# Nanobody variants against a WYL domain-containing protein

The target was a WYL domain-containing protein from Burkholderiales.

Target sequence: MKNEEIICQAILEKKLIGFYYDGHHRHVEPHLYGMAHGEPRLLGYQVEGKSNSGSPTSWRQFKTDKMAYVRVLDEGFKGGRLKSEPVNWDRFIAIVD

Starting nanobody sequence: EVQLVESGGGLVQPGRSLTLSCAASGFTVSDFWMGWYRQAPGKQRELVAAIFGDIALYADSVKGRFTISRDNAKNSIYLQMNSLRPEDTALYYCAAKRISTGVAVSYWGQGTQVTVSS

The two are predicted to dock like this:
Amino acid sequence: MKNEEIICQAILEKKLIGFYYDGHHRHVEPHLYGMAHGEPRLLGYQVEGKSNSGSPTSWRQFKTDKMAYVRVLDEGFKGGRLKSEPVNWDRFIAIVD
Amino acid sequence: EVQLVESGGGLVQPGRSLTLSCAASGFTVSDFWMGWYRQAPGKQRELVAAIFGDIALYADSVKGRFTISRDNAKNSIYLQMNSLRPEDTALYYCAAKRISTGVAVSYWGQGTQVTVSS
Repeated sequence: MKNEEIICQAILEKKLIGFYYDGHHRHVEPHLYGMAHGEPRLLGYQVEGKSNSGSPTSWRQFKTDKMAYVRVLDEGFKGGRLKSEPVNWDRFIAIVD
Repeated sequence: EVQLVESGGGLVQPGRSLTLSCAASGFTVSDFWMGWYRQAPGKQRELVAAIFGDIALYADSVKGRFTISRDNAKNSIYLQMNSLRPEDTALYYCAAKRISTGVAVSYWGQGTQVTVSS
């Protein structure tokens, strides 16, 4: 199953995803998937895991072809963190309610 | 006014097939994530299948048995349900989720009942 399909499924189901990115395991609320500057990206809210910036929770953009072992987790989230256009991307494909 | 009208539900024996239909009005189905969700008694509503552009998604429990399709000319989506099992018994809802810049809007049909029992 392609990363795009897993990410879109998790957005539609409002479930967290787990994956490795830049050598760190991440637990992320997937909020927006789309095309940014010609490449696919996920805007997610990281709720668990390490990052190179050190913060355990924050908004992050992930290049989806750099995401490894992407899985939908059983844990849900309520959505609604985004109130308006959060990013200036080329095209939106899926957005959480 | 937006409407989603489901049809095609019924009582069927295990192993048989049904086709669900959802006719949409008030919007163009190709502009939306169109999908089927289901809710069994005592359970939360769950995604069954969804379609947008060239992407079709399925819940693990229905992969290989169910197929979602879209007919833009009829402004409709369908769910072909093969090899039905008692666990597929549920109220099936058509849903449309509009994607716009930073805002998601969801519309739901009334649902059509599918009952699978011997």

All structures and binding effects here were computed, and experiments would be needed to confirm them.

## Design 1: Lys97Leu and Thr101Arg

Predicted affinity decreased with Lys97Leu and Thr101Arg, both in the nanobody's CDR3 (numbering is sequential along each chain). In the starting parent, Lys97 formed a salt bridge with the target's Asp97, and Thr101 hydrogen-bonded to the target's Glu85. The variant could not be placed reliably on the target. Leucine cannot pair with a negative charge, which offered a likely explanation, although either swap could have contributed.

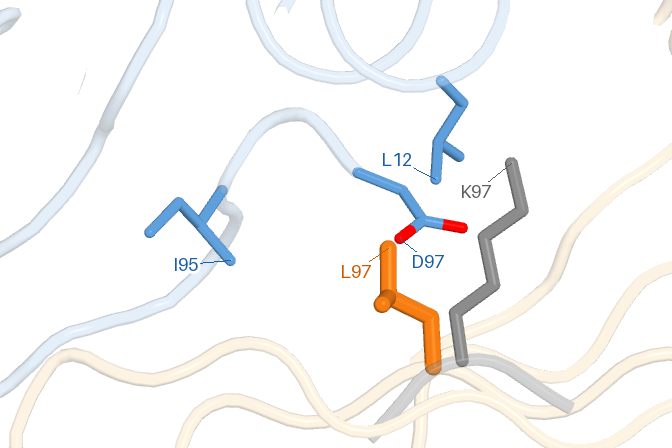
Lys97Leu is shown with the old side chain in gray, the new one in orange and target residues Leu12, Ile95 and Asp97 in blue. Dashes in these pictures mark polar contacts in a single prediction; the discussion ignores those that don't recur across predictions.

## Design 2: Trp33Met and Ala50Tyr

Combining Trp33Met in CDR1 with Ala50Tyr in CDR2 gave weaker predicted binding. Trp33 had rested against target residues Cys8 and Leu12 and hydrogen-bonded to the backbone of Ile93, while Ala50 only grazed Leu12. No dependable arrangement emerged for the variant. Methionine lacks tryptophan's broad ring and NH donor, and tyrosine may have crowded the site, but the two effects could not be separated.

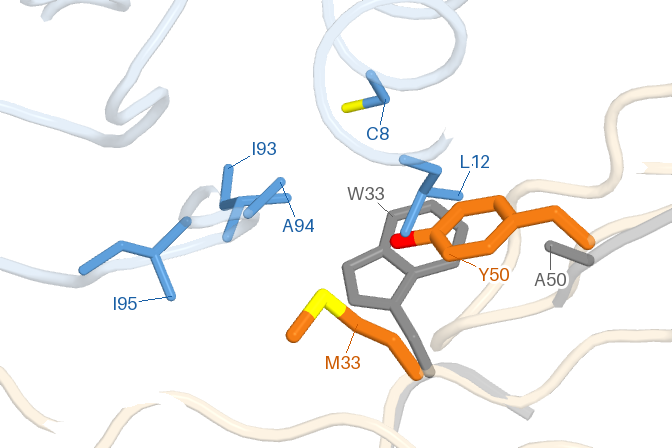
Trp33Met and Ala50Tyr are laid onto the parent's pose beside target residues Cys8, Leu12 and Ile93.

## Design 3: Gly102His

Gly102His in CDR3 left predicted affinity essentially unchanged. Glycine had brushed target residues Ser84, Pro86, Phe92 and Ile95, and histidine made no lasting contact. Apparently little was lost or gained, and the parent was retained.

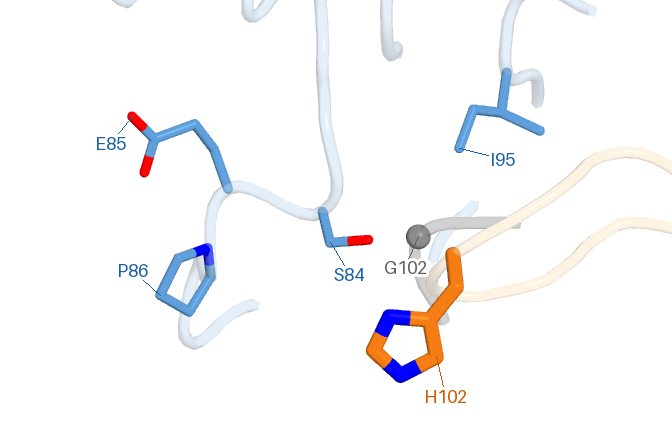
Gly102His appears with target residues Ser84, Glu85, Pro86 and Ile95.

## Design 4: Ala59Ser

With Ala59Ser in CDR2, the design ranked about level with the parent. Alanine lay just within reach of the target's Gln9, and serine skimmed both Gln9 and Glu13. The added hydroxyl seemed to find no firm partner, and the swap was not kept.

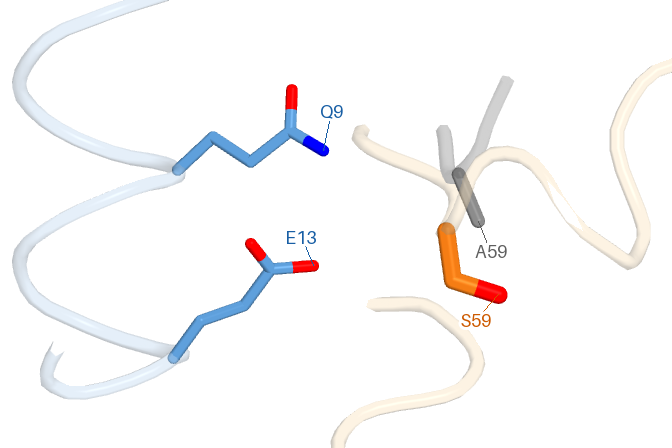
Ala59Ser is shown beside target residues Gln9 and Glu13.

## Design 5: Ala56Thr and Arg98Asp

Predicted affinity rose when Ala56Thr in CDR2 was paired with Arg98Asp in CDR3. Neither position made a persistent target contact before or after, so the contacts did not explain the gain. An indirect effect on loop shape or overall charge was possible. Both swaps were carried forward in the new parent.

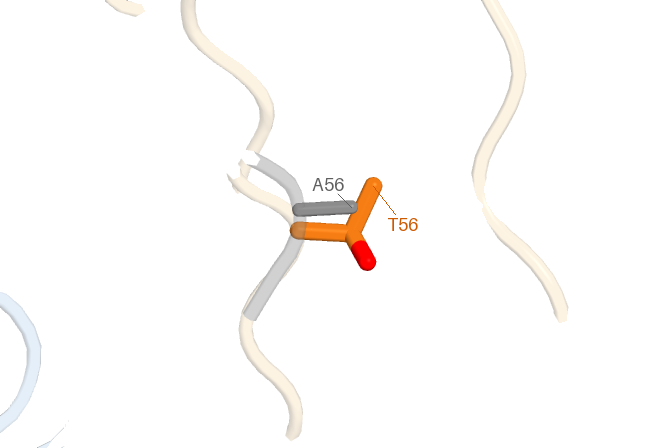
Ala56Thr is shown with no target residue near enough to be drawn.

## Design 6: Trp33Thr

Trp33Thr in CDR1 made predicted binding much weaker. Tryptophan had linked two parts of the target, covering Cys8 and Leu12 on a helix while hydrogen-bonding to the backbone of Ile93 on a strand. The variant's placement was uncertain. Threonine was probably too short to span these elements, and the earlier methionine design was also consistent with a need for the large indole ring.

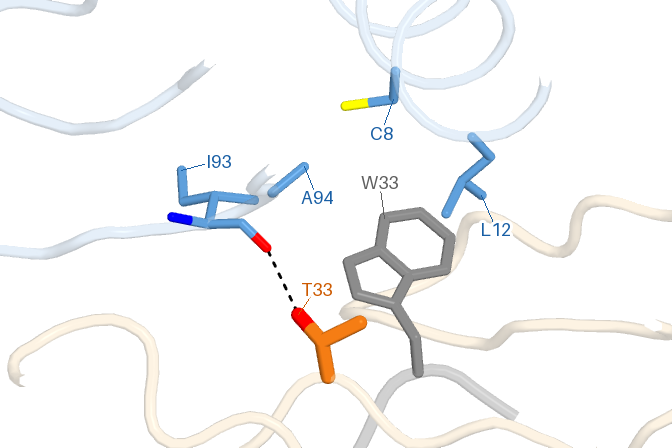
Trp33Thr appears with target residues Cys8, Leu12, Ile93 and Ala94.

## Design 7: Leu57Asn and Ile99Leu

The design carrying Leu57Asn in CDR2 and Ile99Leu in CDR3 ranked far lower than the parent. Leu57 had lain along the target's Glu5, Cys8 and Gln9, and Ile99 against its Ile93 and Ile95. The new complex was too uncertain to reveal contacts. Asparagine put a polar amide in place of hydrocarbon, while leucine moved the branch point of the side chain at 99. Either could have spoiled the fit.

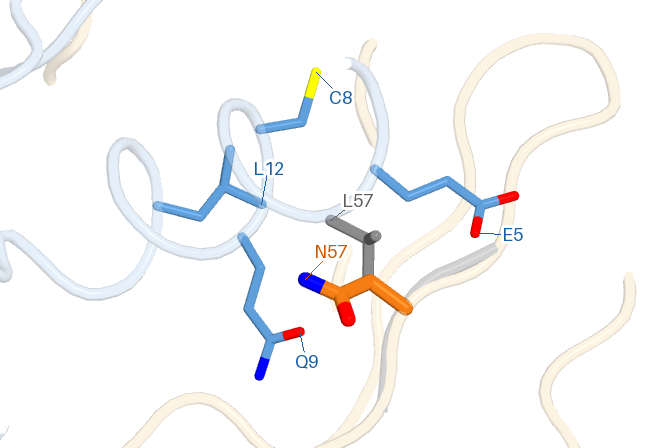
Leu57Asn is overlaid on the parent's pose with target residues Glu5, Cys8, Gln9 and Leu12.

## Design 8: Ile55His

Predicted affinity fell sharply with Ile55His in CDR2. Isoleucine had leaned against the target's Glu4, whereas the histidine variant had no trustworthy binding geometry. Although glutamate is charged at its tip, its methylene groups offer a surface for nonpolar packing. A branched aliphatic side chain may have suited that surface better than a flat, polar ring.

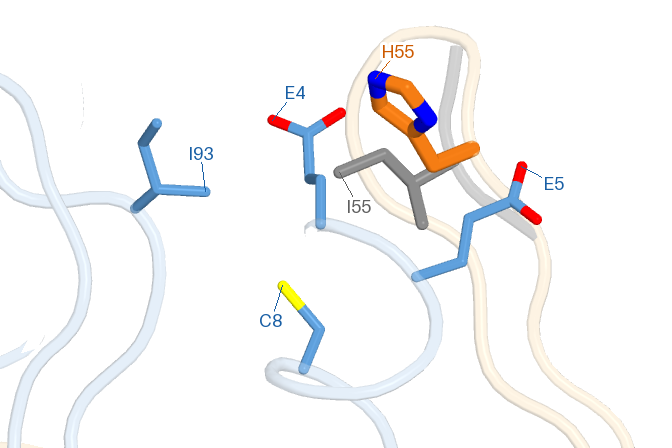
Ile55His is laid onto the parent's pose near target residues Glu4, Glu5, Cys8 and Ile93.

## Design 9: Ile99Phe

Ile99Phe in CDR3 increased predicted affinity. Isoleucine had contacted target residues Ile93 and Ile95, and phenylalanine kept both while adding Ala94 and Leu12. Elsewhere, the nanobody's Tyr58 gained a backbone hydrogen bond to the target's Gln9. The larger ring probably filled the hydrophobic space between strand and helix more completely. This design became the parent.

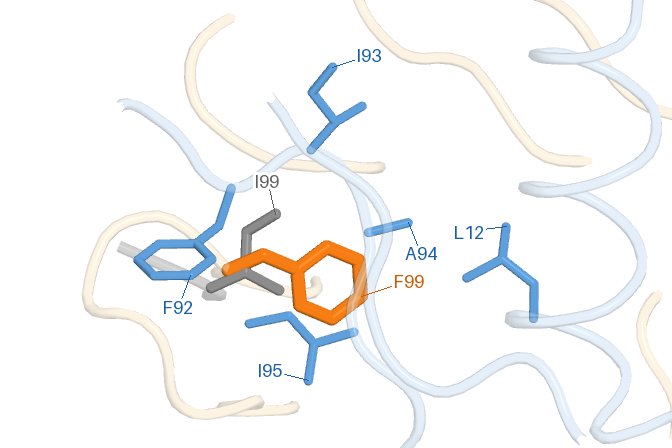
Ile99Phe is shown among target residues Leu12, Phe92, Ile93, Ala94 and Ile95.

## Design 10: Leu57Tyr

After the CDR2 swap Leu57Tyr, predicted binding was far weaker. Leucine had fitted against the target helix at Glu5, Cys8 and Gln9, but no reliable complex was obtained with tyrosine. Its long, rigid side chain may have been hard to accommodate. Together with the asparagine design, this suggested a preference for moderate size and nonpolar character.

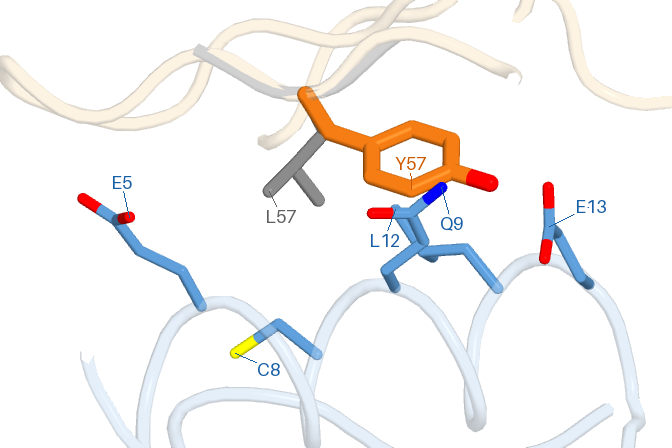
Leu57Tyr is superimposed on the parent's pose beside target residues Glu5, Cys8, Gln9, Leu12 and Glu13.

## Design 11: Phe99Leu

Phe99Leu in CDR3 caused a large decrease in predicted affinity. The ring had touched target residues Leu12, Ile93, Ala94 and Ile95, and without it the nanobody could not be positioned with confidence. Leucine is as large as the isoleucine tolerated earlier, so shape seemed to matter as well as size and hydrophobicity. Phe99 stayed.

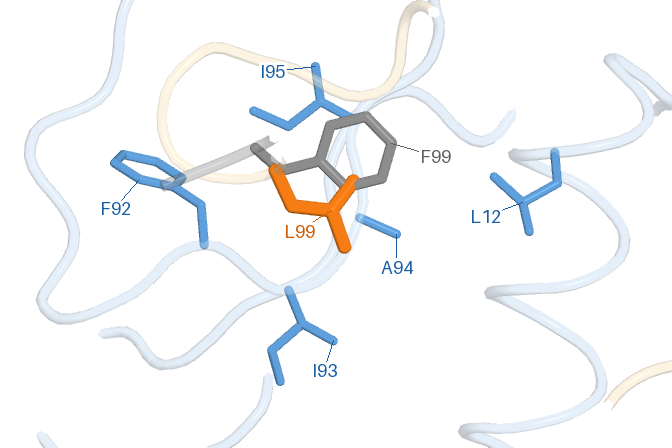
Phe99Leu is overlaid on the parent's pose with target residues Leu12, Ile93, Ala94 and Ile95.

## Design 12: Thr56Ile and Val103Arg

Thr56Ile in CDR2 and Val103Arg in CDR3 together gave stronger predicted binding. Position 56 still had no stable contact, and arginine, like valine, only grazed the target's Ile95. These contacts left the improvement unexplained, and neither swap could be credited alone. Both passed into the new parent.

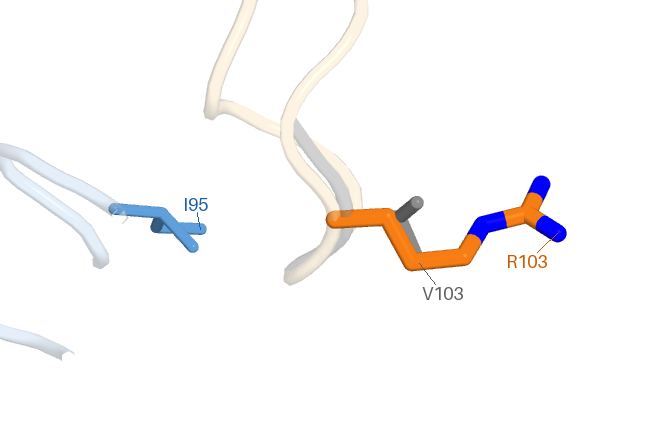
Val103Arg appears next to target residue Ile95.

## Design 13: Gly53Ser and Ala104Leu

Predicted affinity fell steeply with Gly53Ser in CDR2 and Ala104Leu in CDR3. Neither residue at 53 engaged the target consistently. Ala104 had nestled against the target's Ile95 and Asp97, but leucine retained only Asp97, and the nanobody's Ser106 lost its hydrogen bond to that residue. Extra bulk at 104 may have displaced the loop, though losing a flexible glycine could also have mattered.

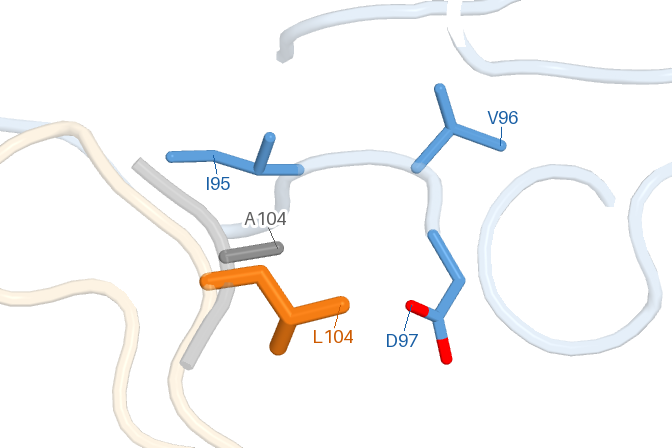
Ala104Leu is shown with target residues Ile95, Val96 and Asp97.

## Design 14: Phe99Tyr and Ala104Leu

A design with two CDR3 swaps, Phe99Tyr and Ala104Leu, ranked much lower. In this parent, Phe99 contacted the target's Leu12, Ala94 and Ile95. Tyrosine exchanged Leu12 for Ile93 and added a hydrogen bond to the backbone of Ile95. Leu104 met the same target residues as alanine had, Ile95 and Asp97. Losing the helix contact or crowding position 104 may have outweighed the new hydrogen bond.

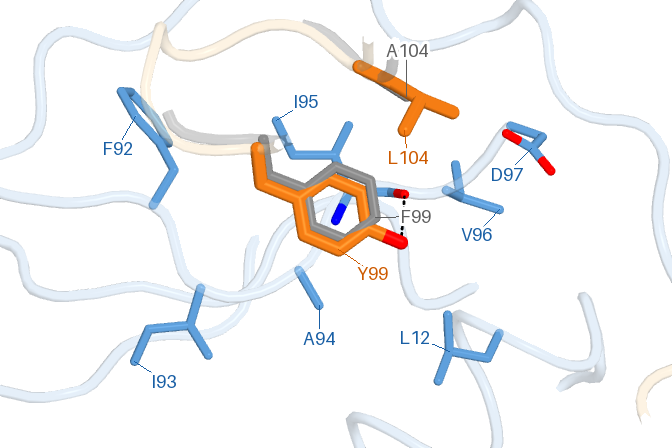
Phe99Tyr and Ala104Leu appear with target residues including Leu12, Ile93, Ile95 and Asp97.

## Design 15: Lys97Tyr and Gly102Phe

Predicted binding became much weaker with Lys97Tyr and Gly102Phe in CDR3. Tyrosine lay against the target's Leu12 and Asp97 but gave up lysine's salt bridge, and the nanobody's Ala104 also lost its packing against Asp97. Where Gly102 had skimmed the target's Phe92 and Ile95, phenylalanine settled against Leu82, Glu85, Pro86 and Phe92. The added packing apparently could not offset the losses around Asp97, though neither swap was tested alone.

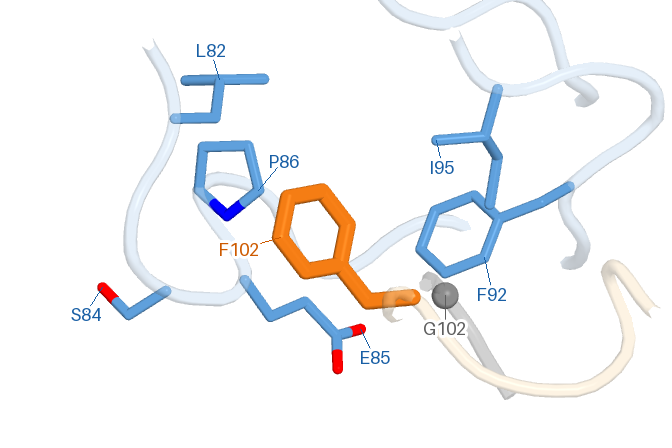
Gly102Phe is shown with target residues including Leu82, Glu85, Pro86 and Phe92.

## Design 16: Ala104Leu

On its own, Ala104Leu in CDR3 decreased predicted affinity greatly. Leucine still touched the target's Ile95 and Asp97, but the nanobody's Phe99 lost contact with target Leu12, and its Ser106 lost the hydrogen bond to target Asp97. The bulkier side chain probably shifted the loop, since all the Leu104 designs lost at least one of these interactions. This swap could therefore have accounted for the declines in designs 13 and 14, leaving the effects of Gly53Ser and Phe99Tyr unresolved.

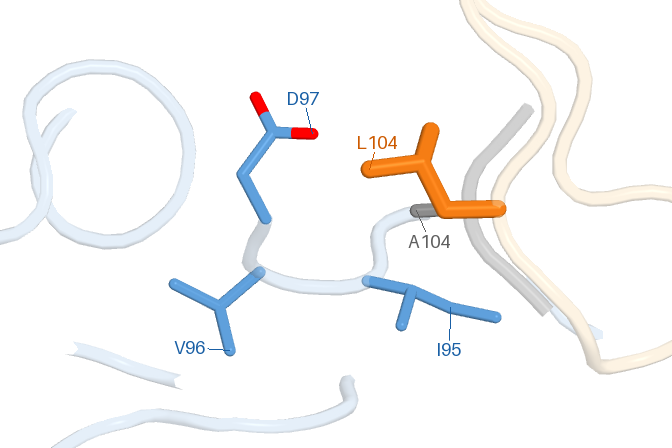
Ala104Leu appears beside target residues Ile95, Val96 and Asp97.

## The final design: Ala56Ile, Arg98Asp, Ile99Phe and Val103Arg

Design 12 was the best overall and ranked far higher than the start, with a confidently predicted interface. It carried Ala56Ile (by way of threonine), Arg98Asp, Ile99Phe and Val103Arg. Of these, only Ile99Phe was tested alone and had a gain that new contacts could explain.

Final sequence: EVQLVESGGGLVQPGRSLTLSCAASGFTVSDFWMGWYRQAPGKQRELVAAIFGDIILYADSVKGRFTISRDNAKNSIYLQMNSLRPEDTALYYCAAKDFSTGRAVSYWGQGTQVTVSS

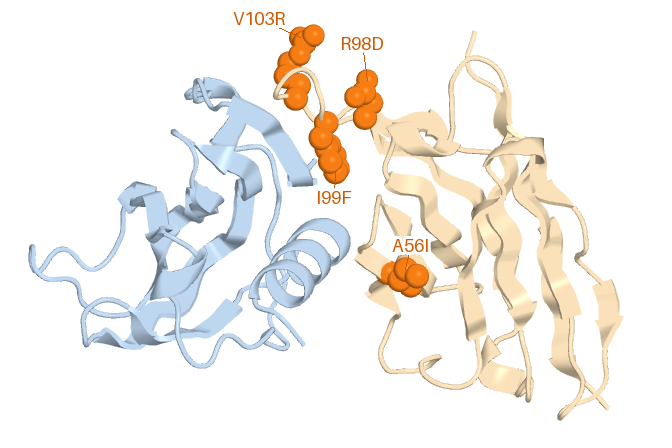
The whole final complex is shown with the target in pale blue, the nanobody in pale orange and the side chains that differ from the start as orange spheres.

## What the predictions favored for this target

The predictions favored a binder that bridged the target's helix at Cys8 and Leu12 and its strand from Ile93 to Ile95. Aromatic side chains did this best: the nanobody's Trp33 supplied a broad ring and a hydrogen bond to the target backbone, and Phe99 reached both elements. Along the helix, the preferred residues were the medium-sized, aliphatic Ile55 and Leu57. The nanobody's Tyr58 added a backbone hydrogen bond to target Gln9, and its framework Leu47 rested on target Glu13, though neither was varied.

Around the target's Asp97, the favored arrangement was a positive Lys97 for the salt bridge, a small Ala104 for close packing, and a hydrogen bond from Ser106. The case for lysine rested on paired swaps, and serine was never replaced.

The clearest swaps to avoid in the binder were threonine at 33, histidine at 55, tyrosine at 57, and leucine at 99 or 104. Designs that removed the charge at 97 or put asparagine at 57 also ranked lower. Extra packing or a new hydrogen bond did not raise predicted affinity when these central contacts were lost in exchange.